The target is cobalamin biosynthesis protein CbiG / cobalt-precorrin-3b C17-methyltransferase, from Cyanobacteriota.

Target sequence: MQLLWVGIGCRRGTSRELIESAIAQVLNQYGLCENQIVGVATVDRKSDETGLLEYCEAHQFPLSLFSVEELSAIVVPNPSIDRIGTPSVAEAAAILATGSNRLIVPKLVIENRVTIAIAPILDKLKSIDLAAEHEANCDRFTDFNL

Starting minibinder sequence: SLPEKAKALVDRYKALTKKHPEYAQYHDEFDRRLQKAPPTGKPSAQFKRDLESFVAIFGKEDRKEERKLKAELKKLFAQ

In silico complex, binder last:
Amino acid sequence: MQLLWVGIGCRRGTSRELIESAIAQVLNQYGLCENQIVGVATVDRKSDETGLLEYCEAHQFPLSLFSVEELSAIVVPNPSIDRIGTPSVAEAAAILATGSNRLIVPKLVIENRVTIAIAPILDKLKSIDLAAEHEANCDRFTDFNL
Amino acid sequence: SLPEKAKALVDRYKALTKKHPEYAQYHDEFDRRLQKAPPTGKPSAQFKRDLESFVAIFGKEDRKEERKLKAELKKLFAQ
């Protein structure tokens, strides 16, 4: 089972409910399970976003905060559109939290309010039949229907 | 040196991962990264974050041990 960090950006005042549904949507779209998530990462300016804090507390995810300077030093696949010095928060935070230079989920924008990217803690696990094992293990570990 | 000071931490990490065979690759990588710590100077901020990311793995299943490992890492990096 590959373990993951979720990098997230959100507009000010984004609700816990939208954050939760956005993450669930991305996990489902990529065949990932919530049990694979070890933590959430974002920019330090989001330290007072109640919706994000409530989401992390409810799911018992540590929240890692990075300064703008730290995020700006990271080269990301999908930087902010034509803007200098401000990469995608979601992608840069996921990379910083894991030390990985690869994204399992590149930047995705949900409802024009939440940006999500996902990076693995140990990238070597991807060199094997991850897609097949991915689907089988997800059904065994997660029960979203009850 | 950092690897020598970290030996007890590595042993504790190994004991926790033996209860969880699915984490074997993370255990081996945790040990490898600590052994390759710079021979001189202080570890980088990213090196510290990488090790904390491995410790965070236990937060879902053994939160008390995750907290203990994290505290030991912080003491180790405080010199």
């Amino acid at each position: 089972m590959q373990l993951l960090w979720v990098g997230i950006g959100c507009r000010r005042g984004t609700s816990r409910e939208l954050i939760e549904s956005a993450i669930a949507q991305v996990l489902n779209q990529y065949g990932l399970c919530e049990n694979q998530i070890v933590g959430v990462a974002t920019v330090d300016r989001k330290s007072d976003e109640t919706g994000l804090l409530e989401y992390c507390e409810a799911h018992q995810f540590p929240l890692s905060l990075f300064s703008v300077e730290e995020l700006s030093a990271i080269v990301v696949p999908n930087p902010s559109i034509d803007r200098i010095g401000t990469p995608s928060v979601a992608e840069a935070a996921a990379i910083l939290a894991t030390g990985s230079n690869r994204l399992i989920v590149p930047k995705l924008v949900i409802e024009n309010r939440v940006t999500i990217a996902i990076a693995p803690i140990l990238d070597k696990l991807k060199s094997i039949d991850l897609a097949a094992e991915h689907e089988a293990n997800c059904d065994r570990f997660t029960d979203f229907n009850l | 040196s950092l690897p020598e000071k970290a030996k007890a931490l590595v042993d504790r990490y190994k004991a926790l991962t033996k209860k969880h065979p699915e984490y074997a690759q993370y255990h081996d990588e945790f040990d490898r990264r600590l052994q390759k710590a710079p021979p001189t100077g202080k570890p980088s901020a990213q090196f510290k974050r990488d090790l904390e990311s491995f410790v965070a793995i236990f937060g879902k299943e053994d939160r008390k041990e995750e907290r203990k490992l994290k505290a030991e890492l912080k003491k180790l990096f405080a010199q």

All structures and binding outcomes described here are computed predictions, not measurements.

What happens when the binder's second helix takes the substitution Y26F?

The design ranks far lower than the starting baseline. Y26 lies against the target's L3, I121, L122 and L125 and hydrogen bonds to the backbone of L3. Phenylalanine keeps the ring but lacks the hydroxyl, and no reliable binding pose is predicted. The hydrogen bond therefore probably helps fix the ring in this hydrophobic patch.

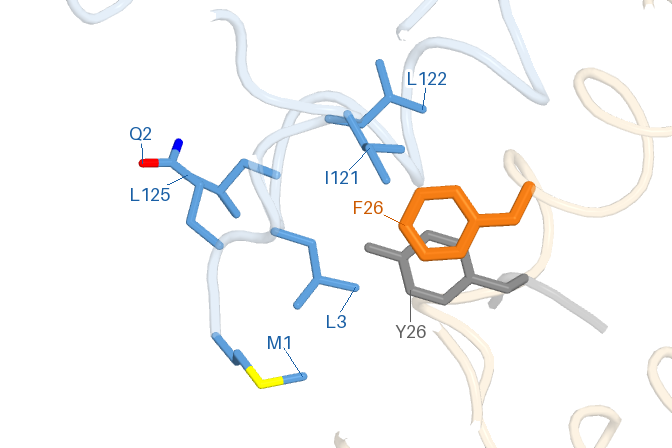
Y26F is shown with target M1, Q2, L3, I121, L122 and L125, with the old side chain gray, the new one orange and target residues blue. In every panel, a dashed line is a polar contact in that particular model; the text follows the consensus of the predictions, so the two can differ.

How does R49Y/S53N/F54L/R63E compare with the baseline?

It ranks lower, with no dependable pose. In the baseline's third helix, R49 forms a salt bridge with target E70, S53 hydrogen bonds to target W5 and the A97 backbone, and F54 rests on target I121. R63, in the fourth helix, grazes target Q60. Losing the charge pair or reshaping the close contacts could each hurt, but their effects cannot be separated.

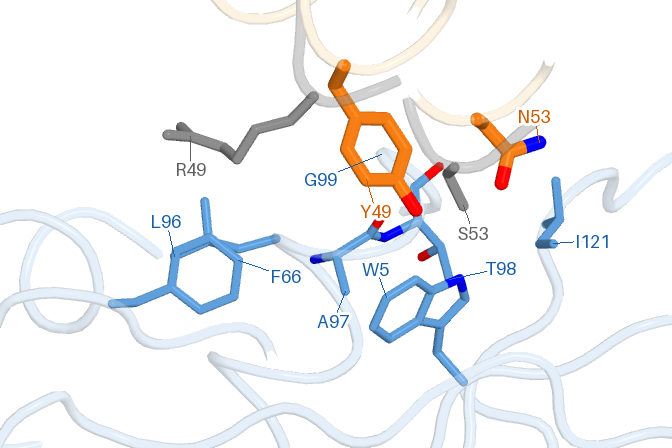
S53N and R49Y are overlaid on the baseline pose beside target W5, F66, L96, A97, T98, G99 and I121.

Where does Q46W/I57M, in the third helix, place the design?

It ranks far lower and cannot be placed on the target with confidence. Binder Q46 hydrogen bonds to the backbone of target L96, while I57 sits against target L3 and I121. Tryptophan may be too bulky for the first role, or flexible methionine may fill the second less well than branched isoleucine.

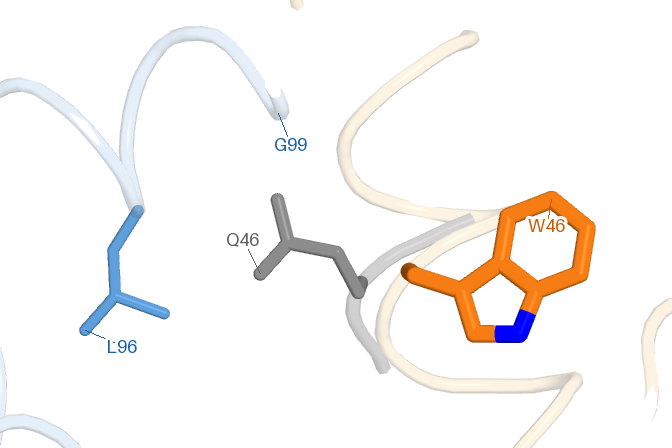
Q46W is overlaid on the baseline pose near target L96 and G99.

What is the effect of Q25E/D50S?

This design ranks higher and becomes the baseline. In the second helix, Q25 touches target L125, whereas E25 meets L122 and forms a salt bridge with K124. Position 50, in the third helix, only brushes target T98 and G99 either way.

The new charge pair is a plausible cause, though other contacts also change. Binder R33 and K60 gain hydrogen bonds to the target backbone at I121 and H59, while Q46 and S53 lose theirs at L96 and A97.

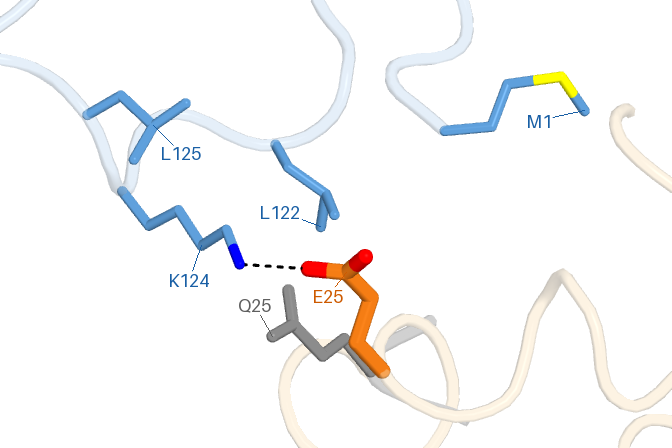
Q25E appears with target M1, L122, K124 and L125.

How does the binder fare with P43A/S53I?

It ranks higher, and both substitutions carry forward. Loop position 43 has no lasting target contact before or after. S53 touches target I121 in the baseline, while I53 also reaches W5, A97 and T98, suggesting that a larger nonpolar side chain suits this largely hydrophobic surface. The pose shifts too, and binder R49 gains hydrogen bonds to target S64 and the A97 backbone. A contribution from the loop cannot be excluded.

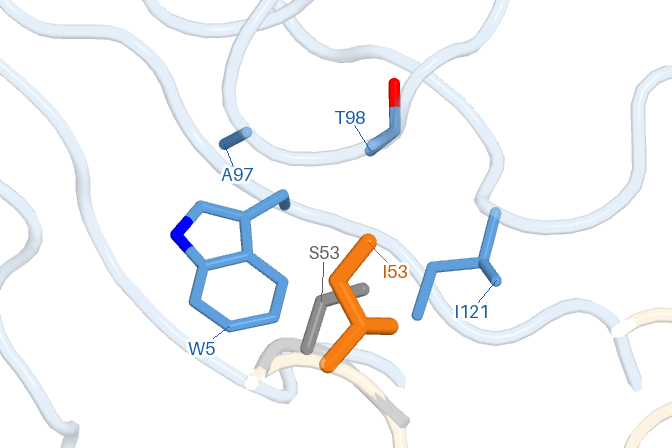
S53I is shown with target W5, A97, T98 and I121, the old binder overlaid on the new pose.

What does S50D, which restores the starting residue, do?

The design ranks higher, so D50 joins the baseline. Neither residue holds a steady contact with the target here, so direct contacts do not explain the result. Elsewhere, binder Y23 picks up target M1, E25 leaves target L122, and R33 loses its bonds to the target backbone. The result also suggests that E25 drove the earlier gain from Q25E/D50S.

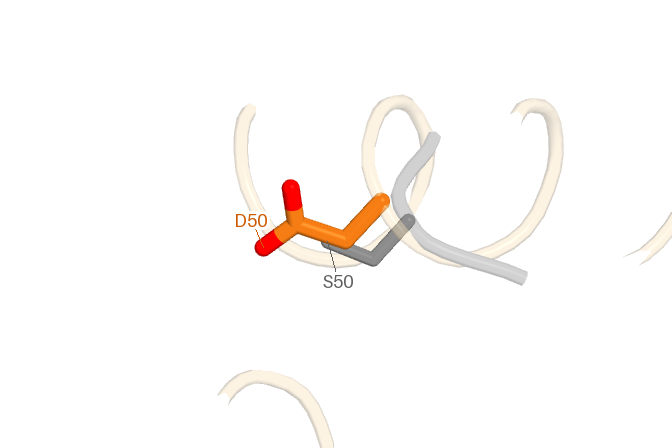
S50D is shown with the old binder overlaid on the new pose and no target residue close enough to draw.

What follows from K5E/L16K in the first helix?

The rank is about the same, and the baseline stays. Neither position engages the target before or after, which may be why the changes in charge are tolerated together.

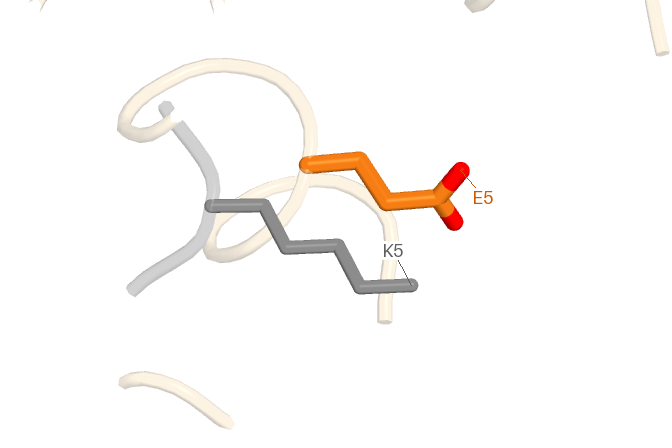
K5E is shown with no target residue in drawing range.

Where does K5E/H27F/P38A/E66G land?

It ranks higher and becomes the new baseline. Position 5 is in the first helix, 27 and 38 are in the second, and 66 is in the fourth, and none keeps a contact with the target in either form. At the interface, binder E25 now rests against target K124 as well as pairing with its charge. An effect on the binder's own fold is possible, but no single substitution can be credited.

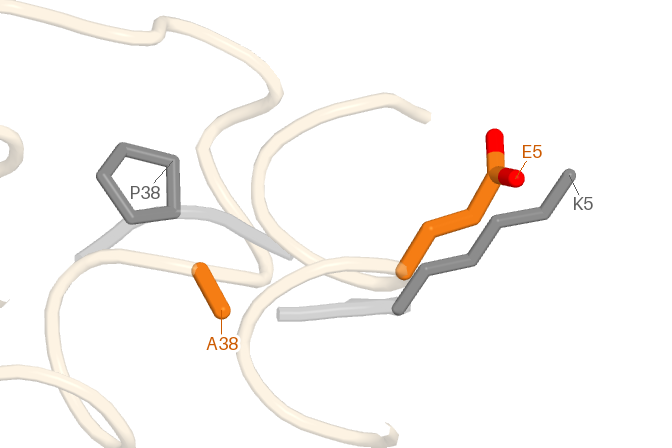
K5E and P38A are shown, with no target residue near enough to include.

How does Y23F/D31E/I53V/F77I rank?

It ranks far lower than the baseline. In the second helix, F23 keeps the contacts that Y23 makes with target M1 and L3. The smaller V53 still touches target I121 but meets W5 in place of T98. Positions 31 and 77, in the second and fourth helices, stay off the interface. Looser packing at 53 or within the binder may contribute, but these modest contact changes do not account for so large a drop.

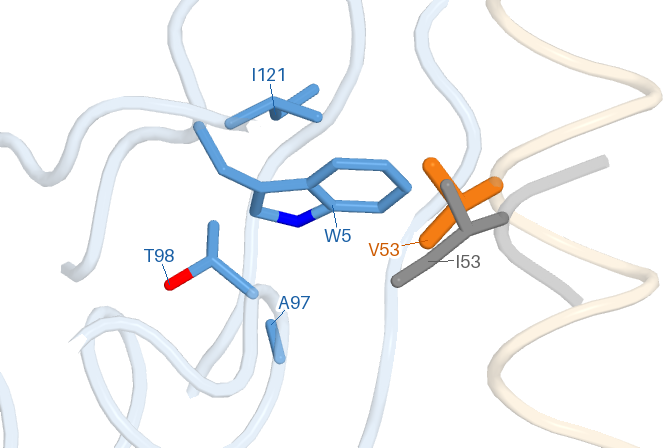
I53V appears among target W5, A97, T98 and I121.

What comes of replacing two binder lysines through K42E/K48L?

The result ranks far lower. Neither loop position 42 nor third-helix position 48 has a persistent target contact, although binder E25 loses its close packing with target K124. The contacts explain little here. A more negative overall charge or an altered loop could be involved.

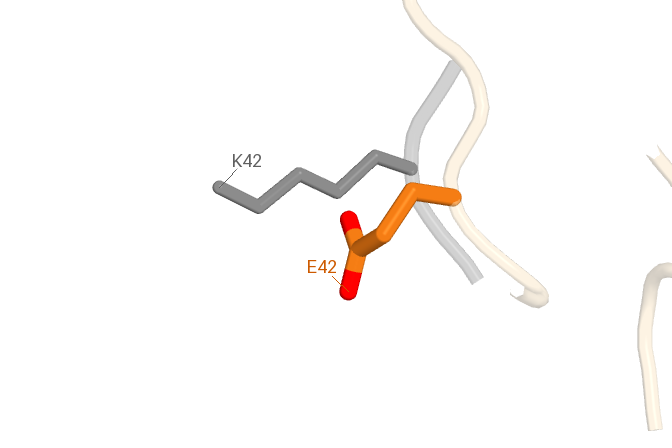
K42E is shown without any nearby target residue.

What happens with E52K/A56E in the third helix?

The design ranks far lower, and its pose becomes uncertain. Binder E52 only skims target S64, but A56 sits directly against the ring of target W5. Glutamate puts bulk and charge where a methyl group fits, which is a likely problem, though the charge reversal at 52 may also matter.

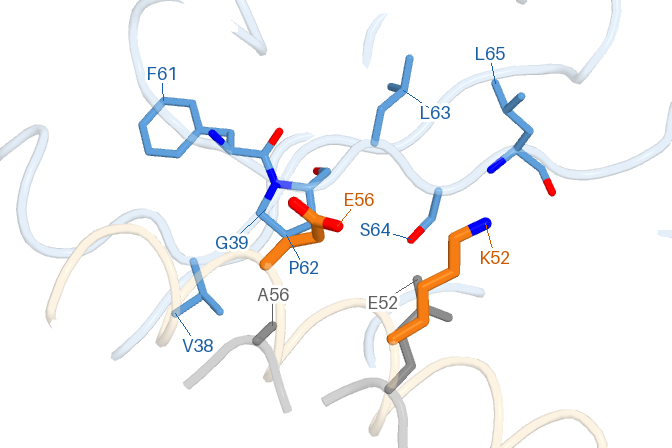
E52K and A56E are overlaid on the baseline pose with target V38, G39, F61, P62, L63, S64 and L65.

How does Q46E/E52Y/I53V/K60L, all in the third helix, compare?

It also ranks far lower, with no convincing placement on the target. In the baseline, Q46 and E52 make little or no contact, I53 lies against target T98 and I121, and K60 hydrogen bonds to the backbone of target N35. A leucine side chain cannot make that bond, and valine offers less surface than isoleucine. Either loss could contribute.

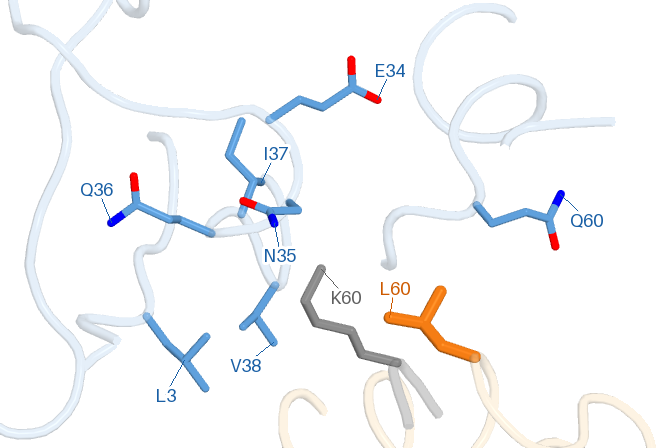
K60L is overlaid on the baseline pose with target L3, E34, N35, Q36, I37, V38 and Q60.

What does Y23F/Y26F do to the design?

It ranks far lower, and no trustworthy pose emerges. Binder Y23 touches target M1 and L3. Y26 now hydrogen bonds to target Q2 and the backbone of M1 and L3, with its ring among L3, I121, L122 and K124. Since Y26F alone causes a large drop in the starting design, loss of that hydroxyl is probably enough to explain this one.

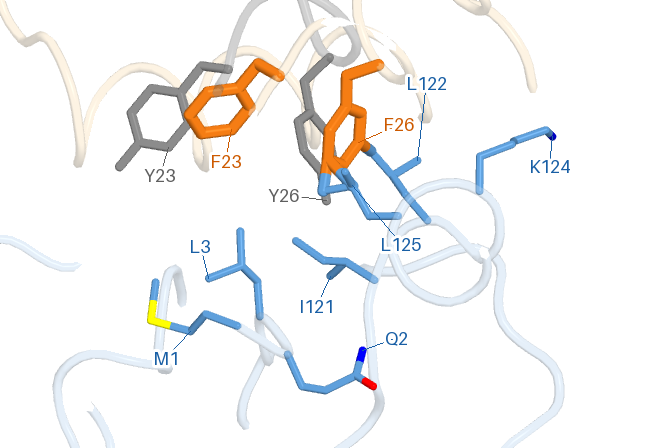
Y26F and Y23F appear with target M1, Q2, L3, I121, L122, K124 and L125.

And if the same positions take Y23I/Y26D?

Again the design ranks far lower and has no well-defined pose. Aspartate can accept hydrogen bonds, but it is short and charged, and it probably cannot replace a ring lying against target L3, I121 and L122. Isoleucine also changes the shape presented to target M1 and L3. Position 26 seems to need both ring and hydroxyl.

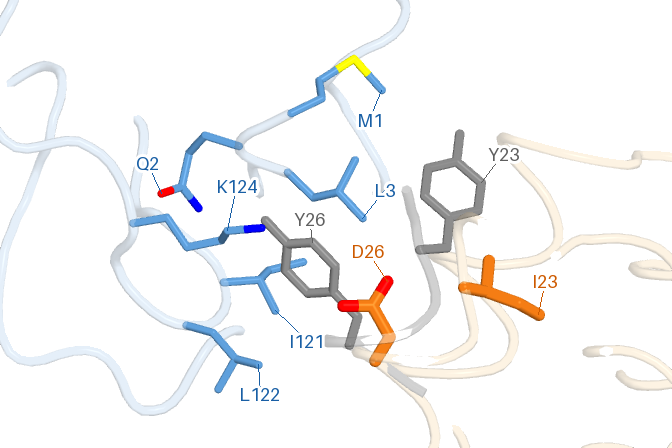
Y26D and Y23I are overlaid on the baseline pose with target M1, Q2, L3, I121, L122 and K124.

Where does E25Y/I53M rank?

It falls far lower than the baseline. Y25 touches target L122 and K124 and hydrogen bonds to the L122 backbone, but the salt bridge to K124 is gone. M53 meets target W5 instead of T98 and I121. As the pose shifts, binder Y23, Y26 and F30 lose packing with target M1, K124 and I121, respectively. The new contacts apparently do not make up for the lost ones.

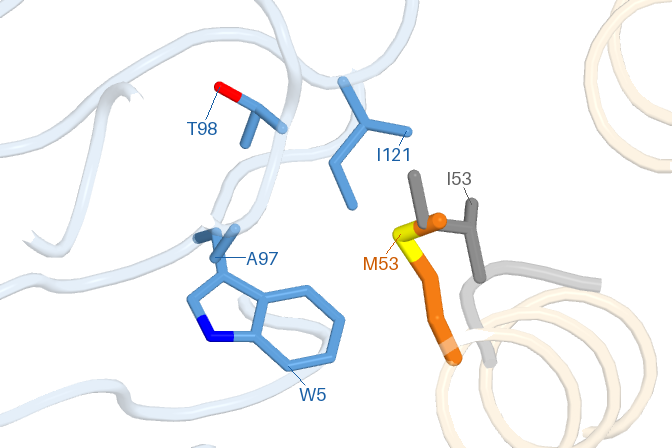
I53M is shown with target W5, A97, T98 and I121.

What is the outcome of Y23W/K60E?

This design ranks far lower, without a reliable pose. Tryptophan may crowd the spot where Y23 meets target M1 and L3. Glutamate cannot donate the hydrogen bond that K60 gives to the backbone of target N35, and its charge would be unfavorable beside a carbonyl oxygen. Either substitution could be responsible.

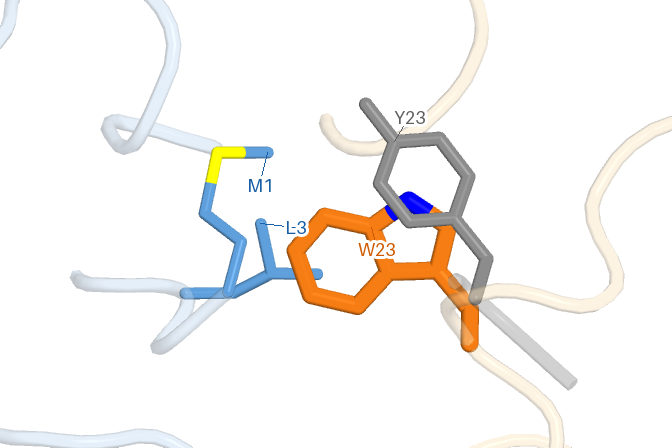
Y23W is overlaid on the baseline pose beside target M1 and L3.

How does the binder respond to E25R/E29K in the second helix?

It ranks far lower and adopts a different pose. In the baseline, E25 pairs with target K124 and E29 rests on target L122. R25 instead pairs with target D123 and hydrogen bonds to the backbone of G99, which K29 scarcely reaches. Positive charges near K124 plausibly disfavor the original arrangement, and the replacement salt bridge does not appear to compensate.

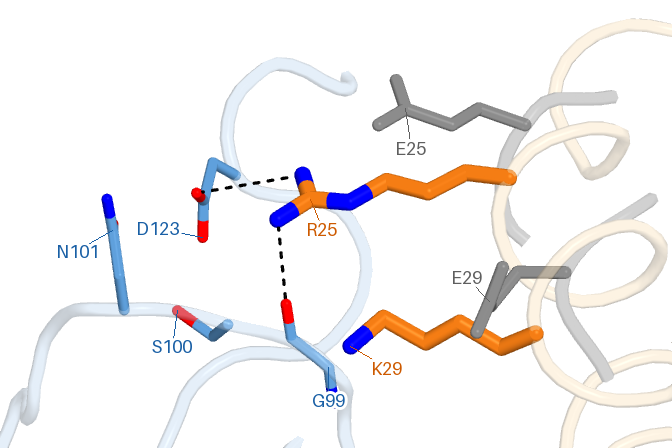
E25R and E29K are shown with target G99, S100, N101 and D123, the old binder overlaid on the new pose.

What about Q35D, also in the second helix?

The rank is essentially unchanged, and the baseline is kept. Position 35 makes no sustained target contact in either form. Binder E25 loses its packing against target K124, as it does with K42E/K48L, so that loss alone is unlikely to explain the earlier drop.

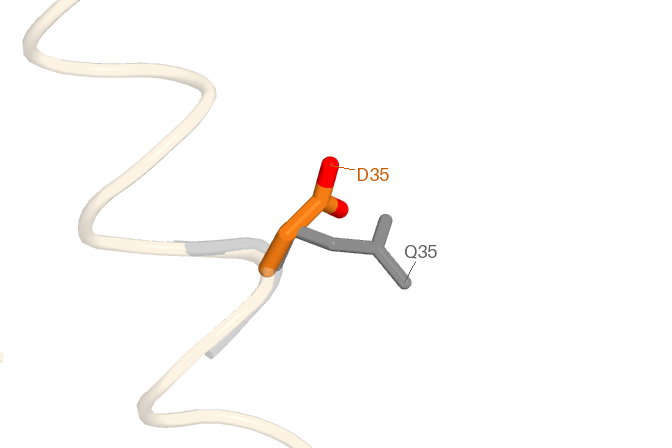
Q35D is shown with no target residue close enough to draw.

The best design overall carries K5E/Q25E/H27F/P38A/P43A/S53I/E66G. It ranks far higher than the start and has a confidently predicted interface.

Final sequence: SLPEEAKALVDRYKALTKKHPEYAEYFDEFDRRLQKAAPTGKASAQFKRDLEIFVAIFGKEDRKEGRKLKAELKKLFAQ

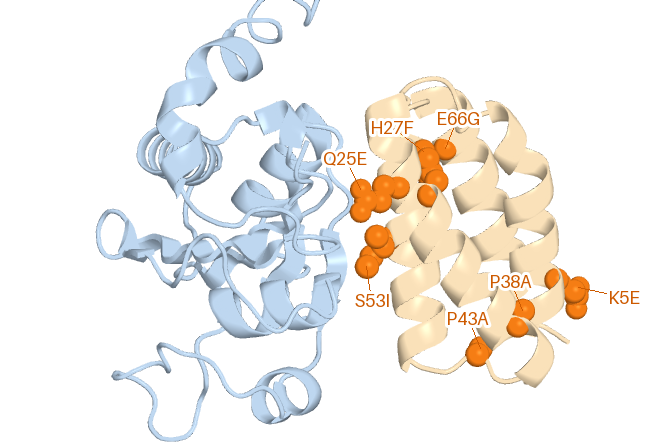
The whole final complex is shown with the target pale blue, the binder pale orange and side chains that differ from the start as orange spheres.

The predictions favor a binder whose second and third helices cover the target's hydrophobic L3, W5, I121 and L122. The clearest requirement is tyrosine at binder position 26, with its ring on that surface and its hydroxyl toward the target's N-terminal backbone. Nearby, Y23 covers target M1 and L3, F30 meets I121 and L122, E29 rests on L122, and an acidic residue at 25 pairs with K124.

In the third helix, the favored pattern is isoleucine at 53 against target T98 and I121, a small A56 against W5, and I57 against L3 and V38. Long basic side chains complete the interface: R49 lies along target A97 and G99, K60 bonds to the N35 backbone, and fourth-helix R63 bonds to Q60. Most of these preferences come from combined substitutions, so they are less certain than that for Y26.

The predictions argue against removing the Y26 hydroxyl, making 25 and 29 positive, putting a large charged residue at 56, replacing K60 with leucine or glutamate, or swapping I53 for valine or methionine. Positions without steady target contacts also need care, since D50 is favored over serine and replacing K42 and K48 together ranks far lower.